# Mutating a nanobody against a desulfoferrodoxin domain protein

The target is the desulfoferrodoxin ferrous iron-binding domain-containing protein from Candidatus Portnoybacteria.

Target sequence: MLISFPENPEKLTAFEKMHIPAVWLLGSQIKVTVGEKPHLMMPNHFIEWIELYDGEECLARVELRPQQKAEFIVDIGGRVGYFKARALCSQHGLWQSGWR

Starting nanobody, numbered sequentially along the chain: QVQLQESGGGLVQAGGSLRLSCAASGTILSLYTVGWYRQAPGKERELVAGITRGGSTYYADSVKGRFTISRDNAKNTVYLQMNSLKPEDTAVYYCAVVSEDEIPVTYGFDYWGQGTQVTVSS

All structures and outcomes here are computed predictions rather than measurements, and real binding may differ.

## Candidate 1

Four binder mutations come together: tyrosine 58 to aspartate in CDR2, and glutamate 102 to phenylalanine, proline 104 to alanine and threonine 106 to tyrosine in CDR3. Tyr58 rests on target Leu25 and Val80, Glu102 forms a salt bridge with target Lys31, Pro104 lies against target Trp24, and Thr106 hydrogen-bonds to the backbone of target Val23.

This variant is predicted to be a far weaker binder than the starting design, which remains the incumbent, or best design so far. It cannot be placed reliably on the target, and no single mutation can be blamed.

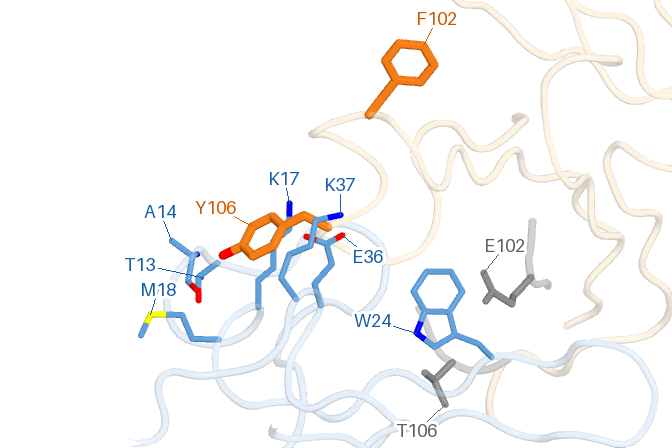
Threonine 106 to tyrosine and glutamate 102 to phenylalanine are overlaid on the earlier pose, with old side chains gray, new ones orange and target residues, including Trp24 and Glu36, blue. The close-ups each come from a single predicted structure, whose polar contacts are dashed; the discussion ignores those that don't recur across predictions.

## Candidate 2

The mutation is isoleucine 103 to asparagine, where CDR3 makes a backbone-to-backbone hydrogen bond with target Leu25.

As a variant of the incumbent, it is expected to bind far more weakly. Its placement is uncertain. Asparagine has the same backbone groups, so it may be isoleucine's hydrophobicity or preference for an extended chain that matters.

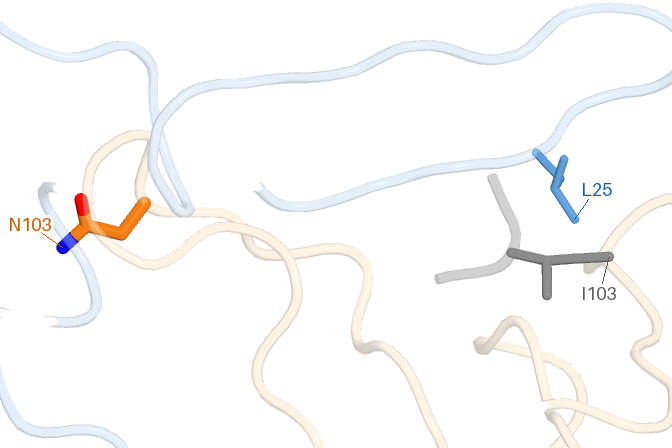
Isoleucine 103 to asparagine is overlaid on the earlier pose beside target Leu25.

## Candidate 3

Tyrosine 107 to proline replaces a CDR3 residue that contacts target Leu12, Ile20, Pro21, Ala22 and Glu36 and hydrogen-bonds to the backbones of Ile20 and Glu36.

The modelled complex binds less tightly than the incumbent's, and its geometry is unclear. Proline is probably too short to cover this largely nonpolar patch.

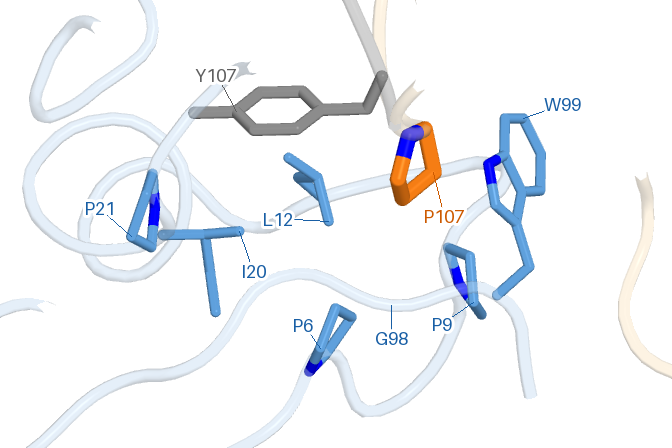
Tyrosine 107 to proline appears with target Leu12, Ile20 and Pro21.

## Candidate 4

Proline 104 to tryptophan changes a CDR3 residue lying against target Trp24.

This variant is predicted to be a much weaker binder than the incumbent, with no dependable binding mode. Proline's compact, rigid ring may shape the loop in a way that bulky tryptophan cannot.

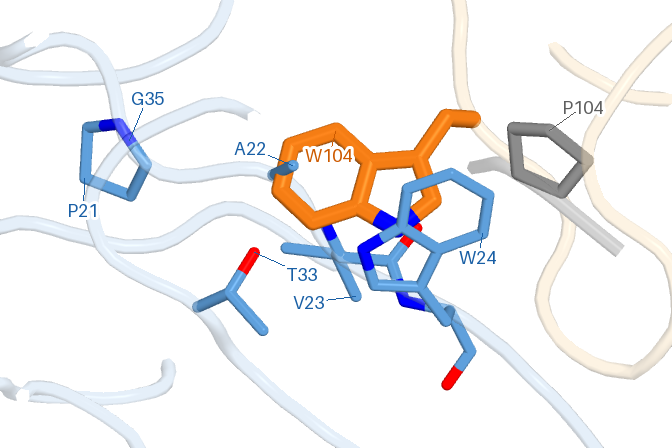
Proline 104 to tryptophan is overlaid on the earlier pose near target Ala22, Val23 and Trp24.

## Candidate 5

Phenylalanine 109 to proline alters a CDR3 position with no consistent target contact.

As a variant of the incumbent, it is computed to be a far weaker binder, and its position on the target is unresolved. Contacts do not explain this; the phenylalanine may support the loop's own fold.

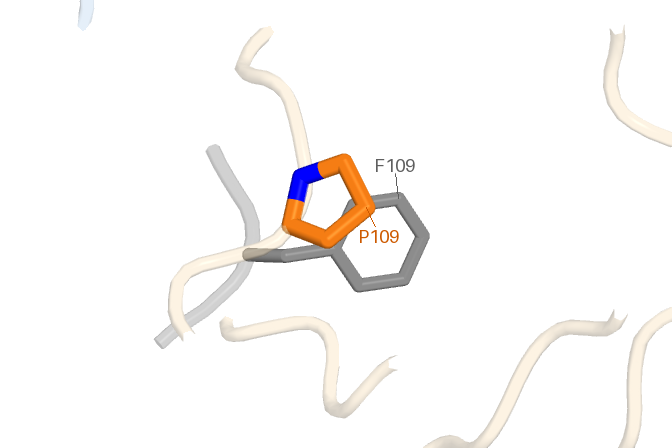
Phenylalanine 109 to proline is overlaid on the earlier pose, with no target residue near enough to draw.

## Candidate 6

This CDR3 candidate combines aspartate 101 to valine, threonine 106 to histidine, tyrosine 107 to serine and glycine 108 to lysine. Asp101 grazes target Leu26, and Gly108 grazes target Trp24 and Glu36, while Thr106 and Tyr107 hydrogen-bond to the target's backbone.

The complex is expected to bind far less tightly than the incumbent's, and no reliable arrangement emerges. Losing the tyrosine ring could contribute, but the effects cannot be separated.

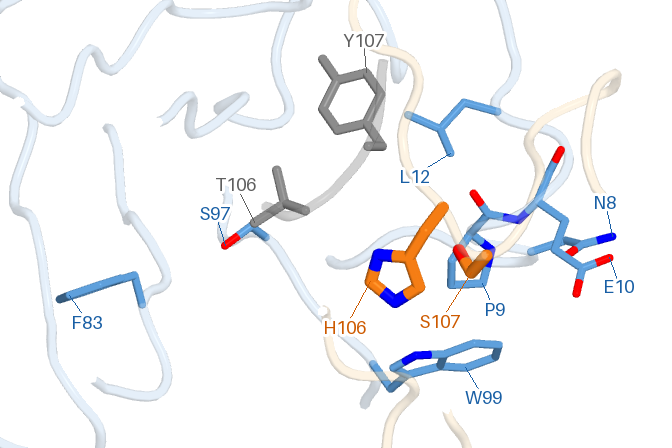
Tyrosine 107 to serine and threonine 106 to histidine are overlaid on the earlier pose near target Leu12, Phe83 and Ser97.

## Candidate 7

Tyrosine 107 to arginine exchanges the ring on target Leu12, Ile20, Pro21 and Ala22 for a long, positive side chain.

This variant is predicted to bind much more weakly than the incumbent, and its contacts are uncertain. Although target Glu36 is nearby, burying a charge among nonpolar residues is probably costly.

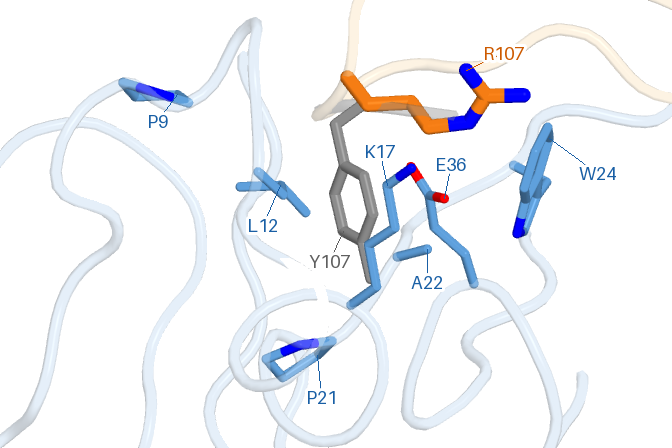
Tyrosine 107 to arginine appears with target Leu12, Pro21, Ala22 and Glu36.

## Candidate 8

Tyrosine 59 to valine shrinks a CDR2 residue that only brushes target Val80.

As a variant of the incumbent, it is predicted to be a stronger binder, and it becomes the new incumbent. Val59 still only brushes the target, but binder Tyr58 trades its contact with target Val80 for contact and a hydrogen bond with the backbone of target Gly27. Binder Asp61 gains a backbone hydrogen bond with target Val80, while binder Glu100 loses its salt bridge to target Lys37. The benefit seems indirect, perhaps through repositioned neighbours.

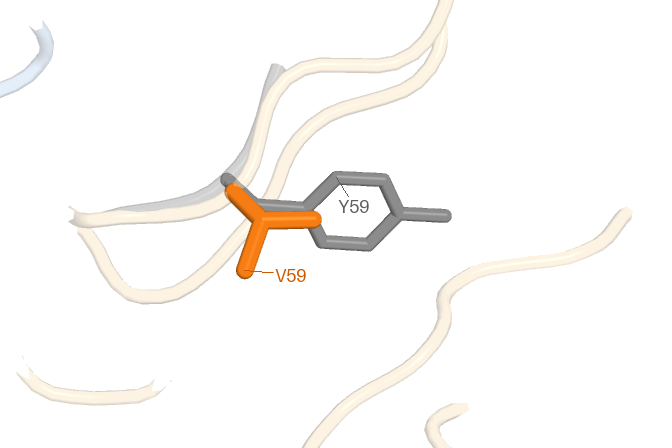
Tyrosine 59 to valine appears with no target residue near enough to draw.

## Candidate 9

Threonine 106 to valine swaps a hydroxyl for a methyl group. Thr106 touches target Val23 and Ser97 and hydrogen-bonds to the Val23 backbone.

The modelled complex binds far less tightly than the incumbent's and has no trustworthy geometry. The hydroxyl may be needed while the surrounding loop has its present sequence.

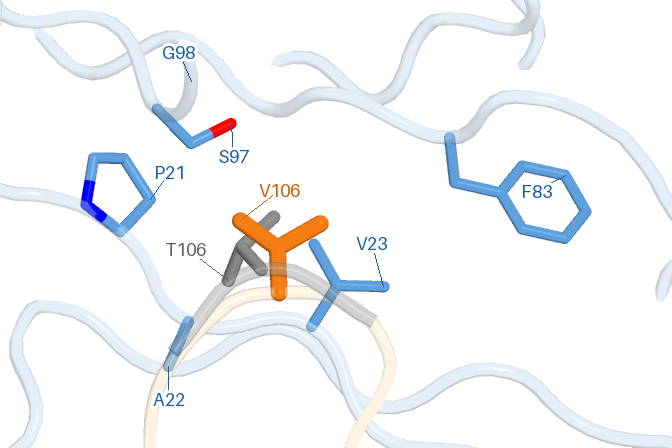
Threonine 106 to valine appears with target Val23, Phe83 and Ser97.

## Candidate 10

The CDR3 mutations are glutamate 100 to glutamine, valine 105 to isoleucine, threonine 106 to valine and tyrosine 107 to methionine. Glu100 leans on target Trp24, and Val105 on target Val23, Leu25 and Phe83. Thr106 hydrogen-bonds to target Val23, and Tyr107 covers the patch around target Ile20.

This variant is predicted to be a stronger binder than the incumbent, and all four mutations are carried forward. Gln100 stays on target Trp24, while Ile105 extends its reach to target Trp24 and Val80. Val106 pairs backbone to backbone with target Val23 and touches target Phe83. Met107 gives up tyrosine's hydrogen bonds and target Glu36, but adds target Pro6, Pro9, Ser97 and Gly98. Elsewhere, binder Tyr58 returns from target Gly27 to Val80, and framework Trp112 meets target Glu10.

Broader nonpolar packing is a plausible reason, though no mutation earns the credit alone. Val106, harmful by itself in candidate 9, shows how a residue's effect can depend on its neighbours.

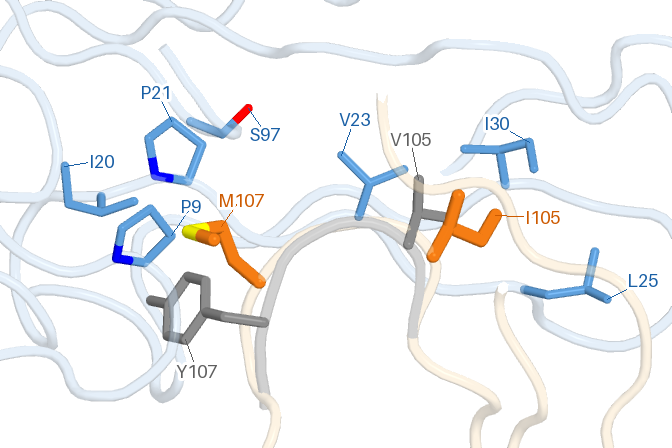
Tyrosine 107 to methionine and valine 105 to isoleucine appear with target Pro9, Ile20, Val23 and Leu25.

## Candidate 11

This candidate joins tyrosine 58 to phenylalanine, isoleucine 105 to valine, glycine 108 to leucine and phenylalanine 109 to glycine. Tyr58 and Ile105 both contact target Leu25 and Val80. Gly108 skims target Ala22, Trp24 and Glu36, and Phe109 now skims target Trp99.

As a variant of the incumbent, it is expected to be a far weaker binder, with no settled placement. Moving the glycine could reshape CDR3, but the cause is not isolated.

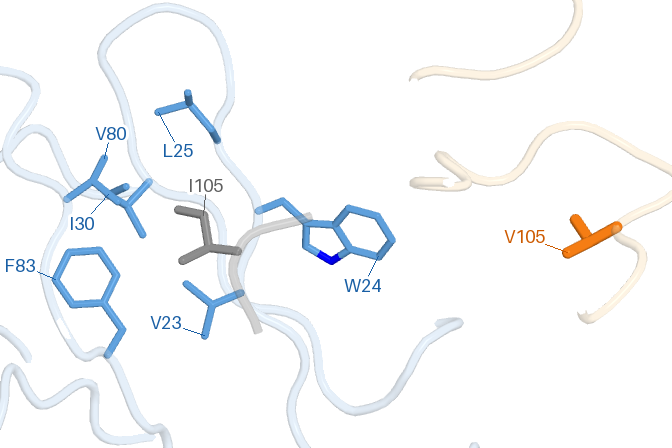
Isoleucine 105 to valine is overlaid on the earlier pose near target Val23, Leu25, Val80 and Phe83.

## Candidate 12

Isoleucine 105 to methionine changes the side chain nestled among target Val23, Trp24, Leu25, Val80 and Phe83.

The complex is computed to bind far less tightly than the incumbent's, and its contacts cannot be trusted. Hydrophobicity alone seems insufficient: valine and isoleucine branch at the beta carbon, which may keep the backbone extended for pairing with target Val23.

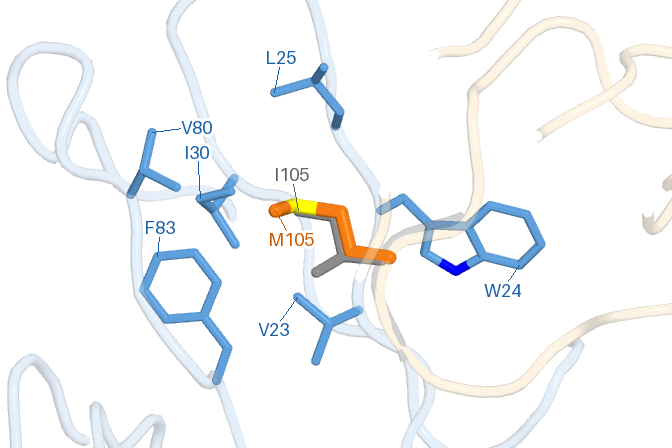
Isoleucine 105 to methionine appears with target Val23, Leu25, Ile30 and Phe83.

## Candidate 13

Phenylalanine 109 to arginine places a charge where CDR3 lightly touches target Trp99.

This variant is predicted to be a much weaker binder than the incumbent and has no clear placement. So faint a contact hardly explains the loss; as with proline here, the loop may miss the ring's support.

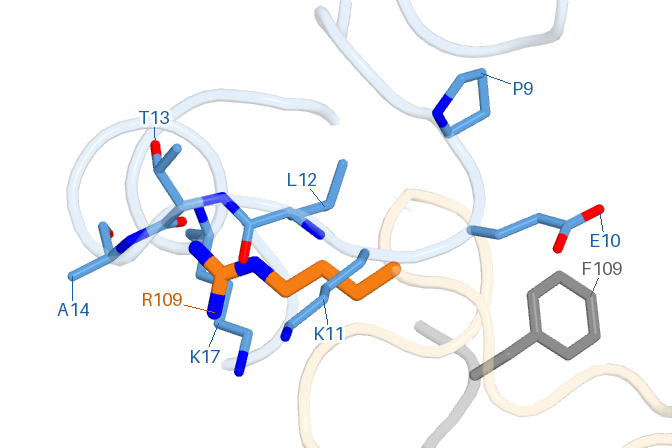
Phenylalanine 109 to arginine is overlaid on the earlier pose near target Glu10, Lys11 and Leu12.

## Candidate 14

Valine 106 to isoleucine adds a carbon to a residue that touches target Val23 and Phe83 and pairs with the Val23 backbone.

As a variant of the incumbent, it is modelled as a weaker binder. The same contacts persist, so they do not explain the difference; the larger side chain may fit less comfortably.

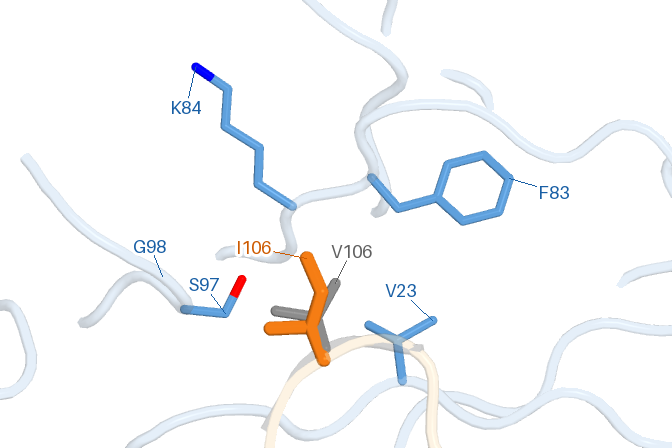
Valine 106 to isoleucine appears with target Val23, Phe83 and Ser97.

## Candidate 15

The CDR3 mutations are valine 98 to threonine, glutamate 102 to glycine, isoleucine 105 to valine and methionine 107 to glycine. Val98, Glu102 and Ile105 all touch target Trp24, Glu102 also pairs with target Lys31, and Met107 spans the patch around target Ile20.

The complex is expected to bind far less tightly than the incumbent's. Thr98 and both glycines make only glancing contact, the bridge to target Lys31 disappears, and Val105 falls short of target Trp24 and Val80. Framework Glu44 gains a salt bridge to target Lys84, which probably cannot offset the combined losses.

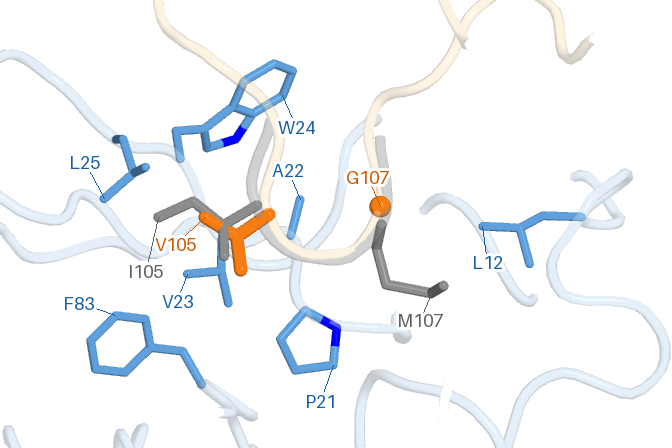
Isoleucine 105 to valine and methionine 107 to glycine appear with target Leu12, Ala22, Val23 and Phe83.

## Candidate 16

Proline 104 to glutamate puts a flexible, acidic side chain in place of the ring against target Trp24.

This variant is predicted to be a far weaker binder than the incumbent, with an uncertain binding mode. Together with the tryptophan result, this suggests that proline's shape and backbone restraint matter.

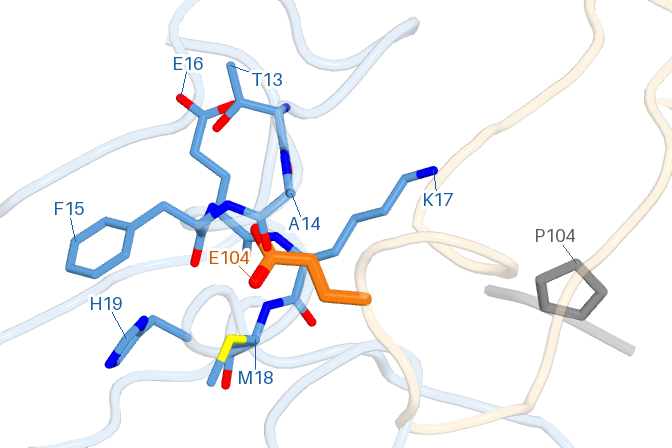
Proline 104 to glutamate is overlaid on the earlier pose near target Phe15, Glu16 and Lys17.

## Candidate 17

Valine 98 to threonine, now on its own, introduces a hydroxyl at the base of CDR3, where Val98 contacts target Trp24.

As a variant of the incumbent, it is predicted to be a stronger binder, and it is kept. Thr98 still rests on target Trp24, so contacts leave the gain unexplained. The loss in candidate 15 therefore probably arises from the accompanying mutations or their combination.

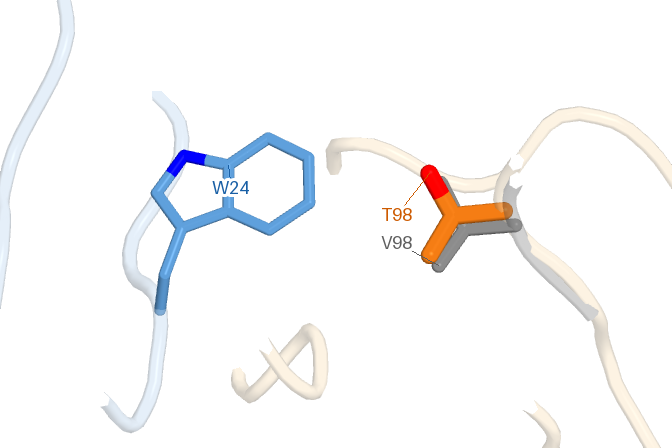
Valine 98 to threonine appears beside target Trp24.

## What the target wants

The best design carries tyrosine 59 to valine, valine 98 to threonine, glutamate 100 to glutamine, valine 105 to isoleucine, threonine 106 to valine and tyrosine 107 to methionine. It is predicted to bind far better than the start, with a confidently modelled interface.

Final sequence: QVQLQESGGGLVQAGGSLRLSCAASGTILSLYTVGWYRQAPGKERELVAGITRGGSTYVADSVKGRFTISRDNAKNTVYLQMNSLKPEDTAVYYCAVTSQDEIPIVMGFDYWGQGTQVTVSS

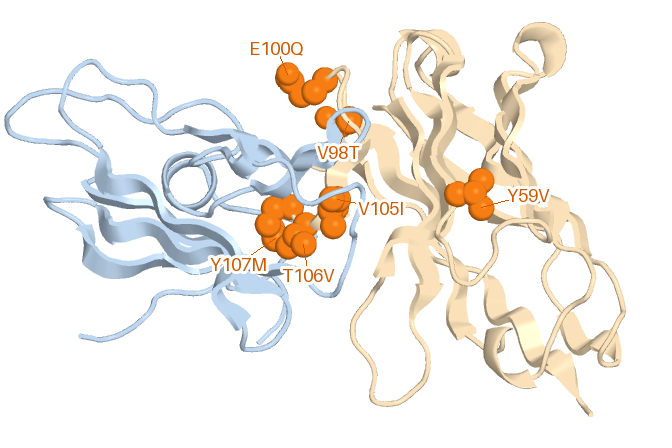
The whole final complex shows the target in pale blue and the binder in pale orange, with side chains that differ from the start as orange spheres.

The predictions favor a CDR3 that runs along the target strand from Ala22 to Leu26. The backbone of binder Ile103 pairs with target Leu25, and those of binder Ile105 and Val106 pair with target Val23. Beta-branched side chains suit these positions, although valine at 106 is favored only alongside its companion mutations. Binder position 107 suits a large, uncharged side chain, such as methionine, reaching toward target Pro9, Leu12, Ile20 and Pro21.

Target Trp24 is surrounded by binder Thr98, Gln100, Glu102, Pro104 and Ile105, with the acidic Glu102 also bridging to target Lys31. Outside CDR3, binder Tyr58 covers target Leu25 and Val80, and valine is favored over tyrosine at 59. Framework Arg45 forms a salt bridge with target Glu10, and framework Glu46 hydrogen-bonds to target Tyr82.

In the binder, the predictions disfavor asparagine at 103, methionine at 105, isoleucine at 106, and proline or arginine at 107. They also argue against replacing Pro104 or Phe109, which may hold the loop in the shape this target accepts.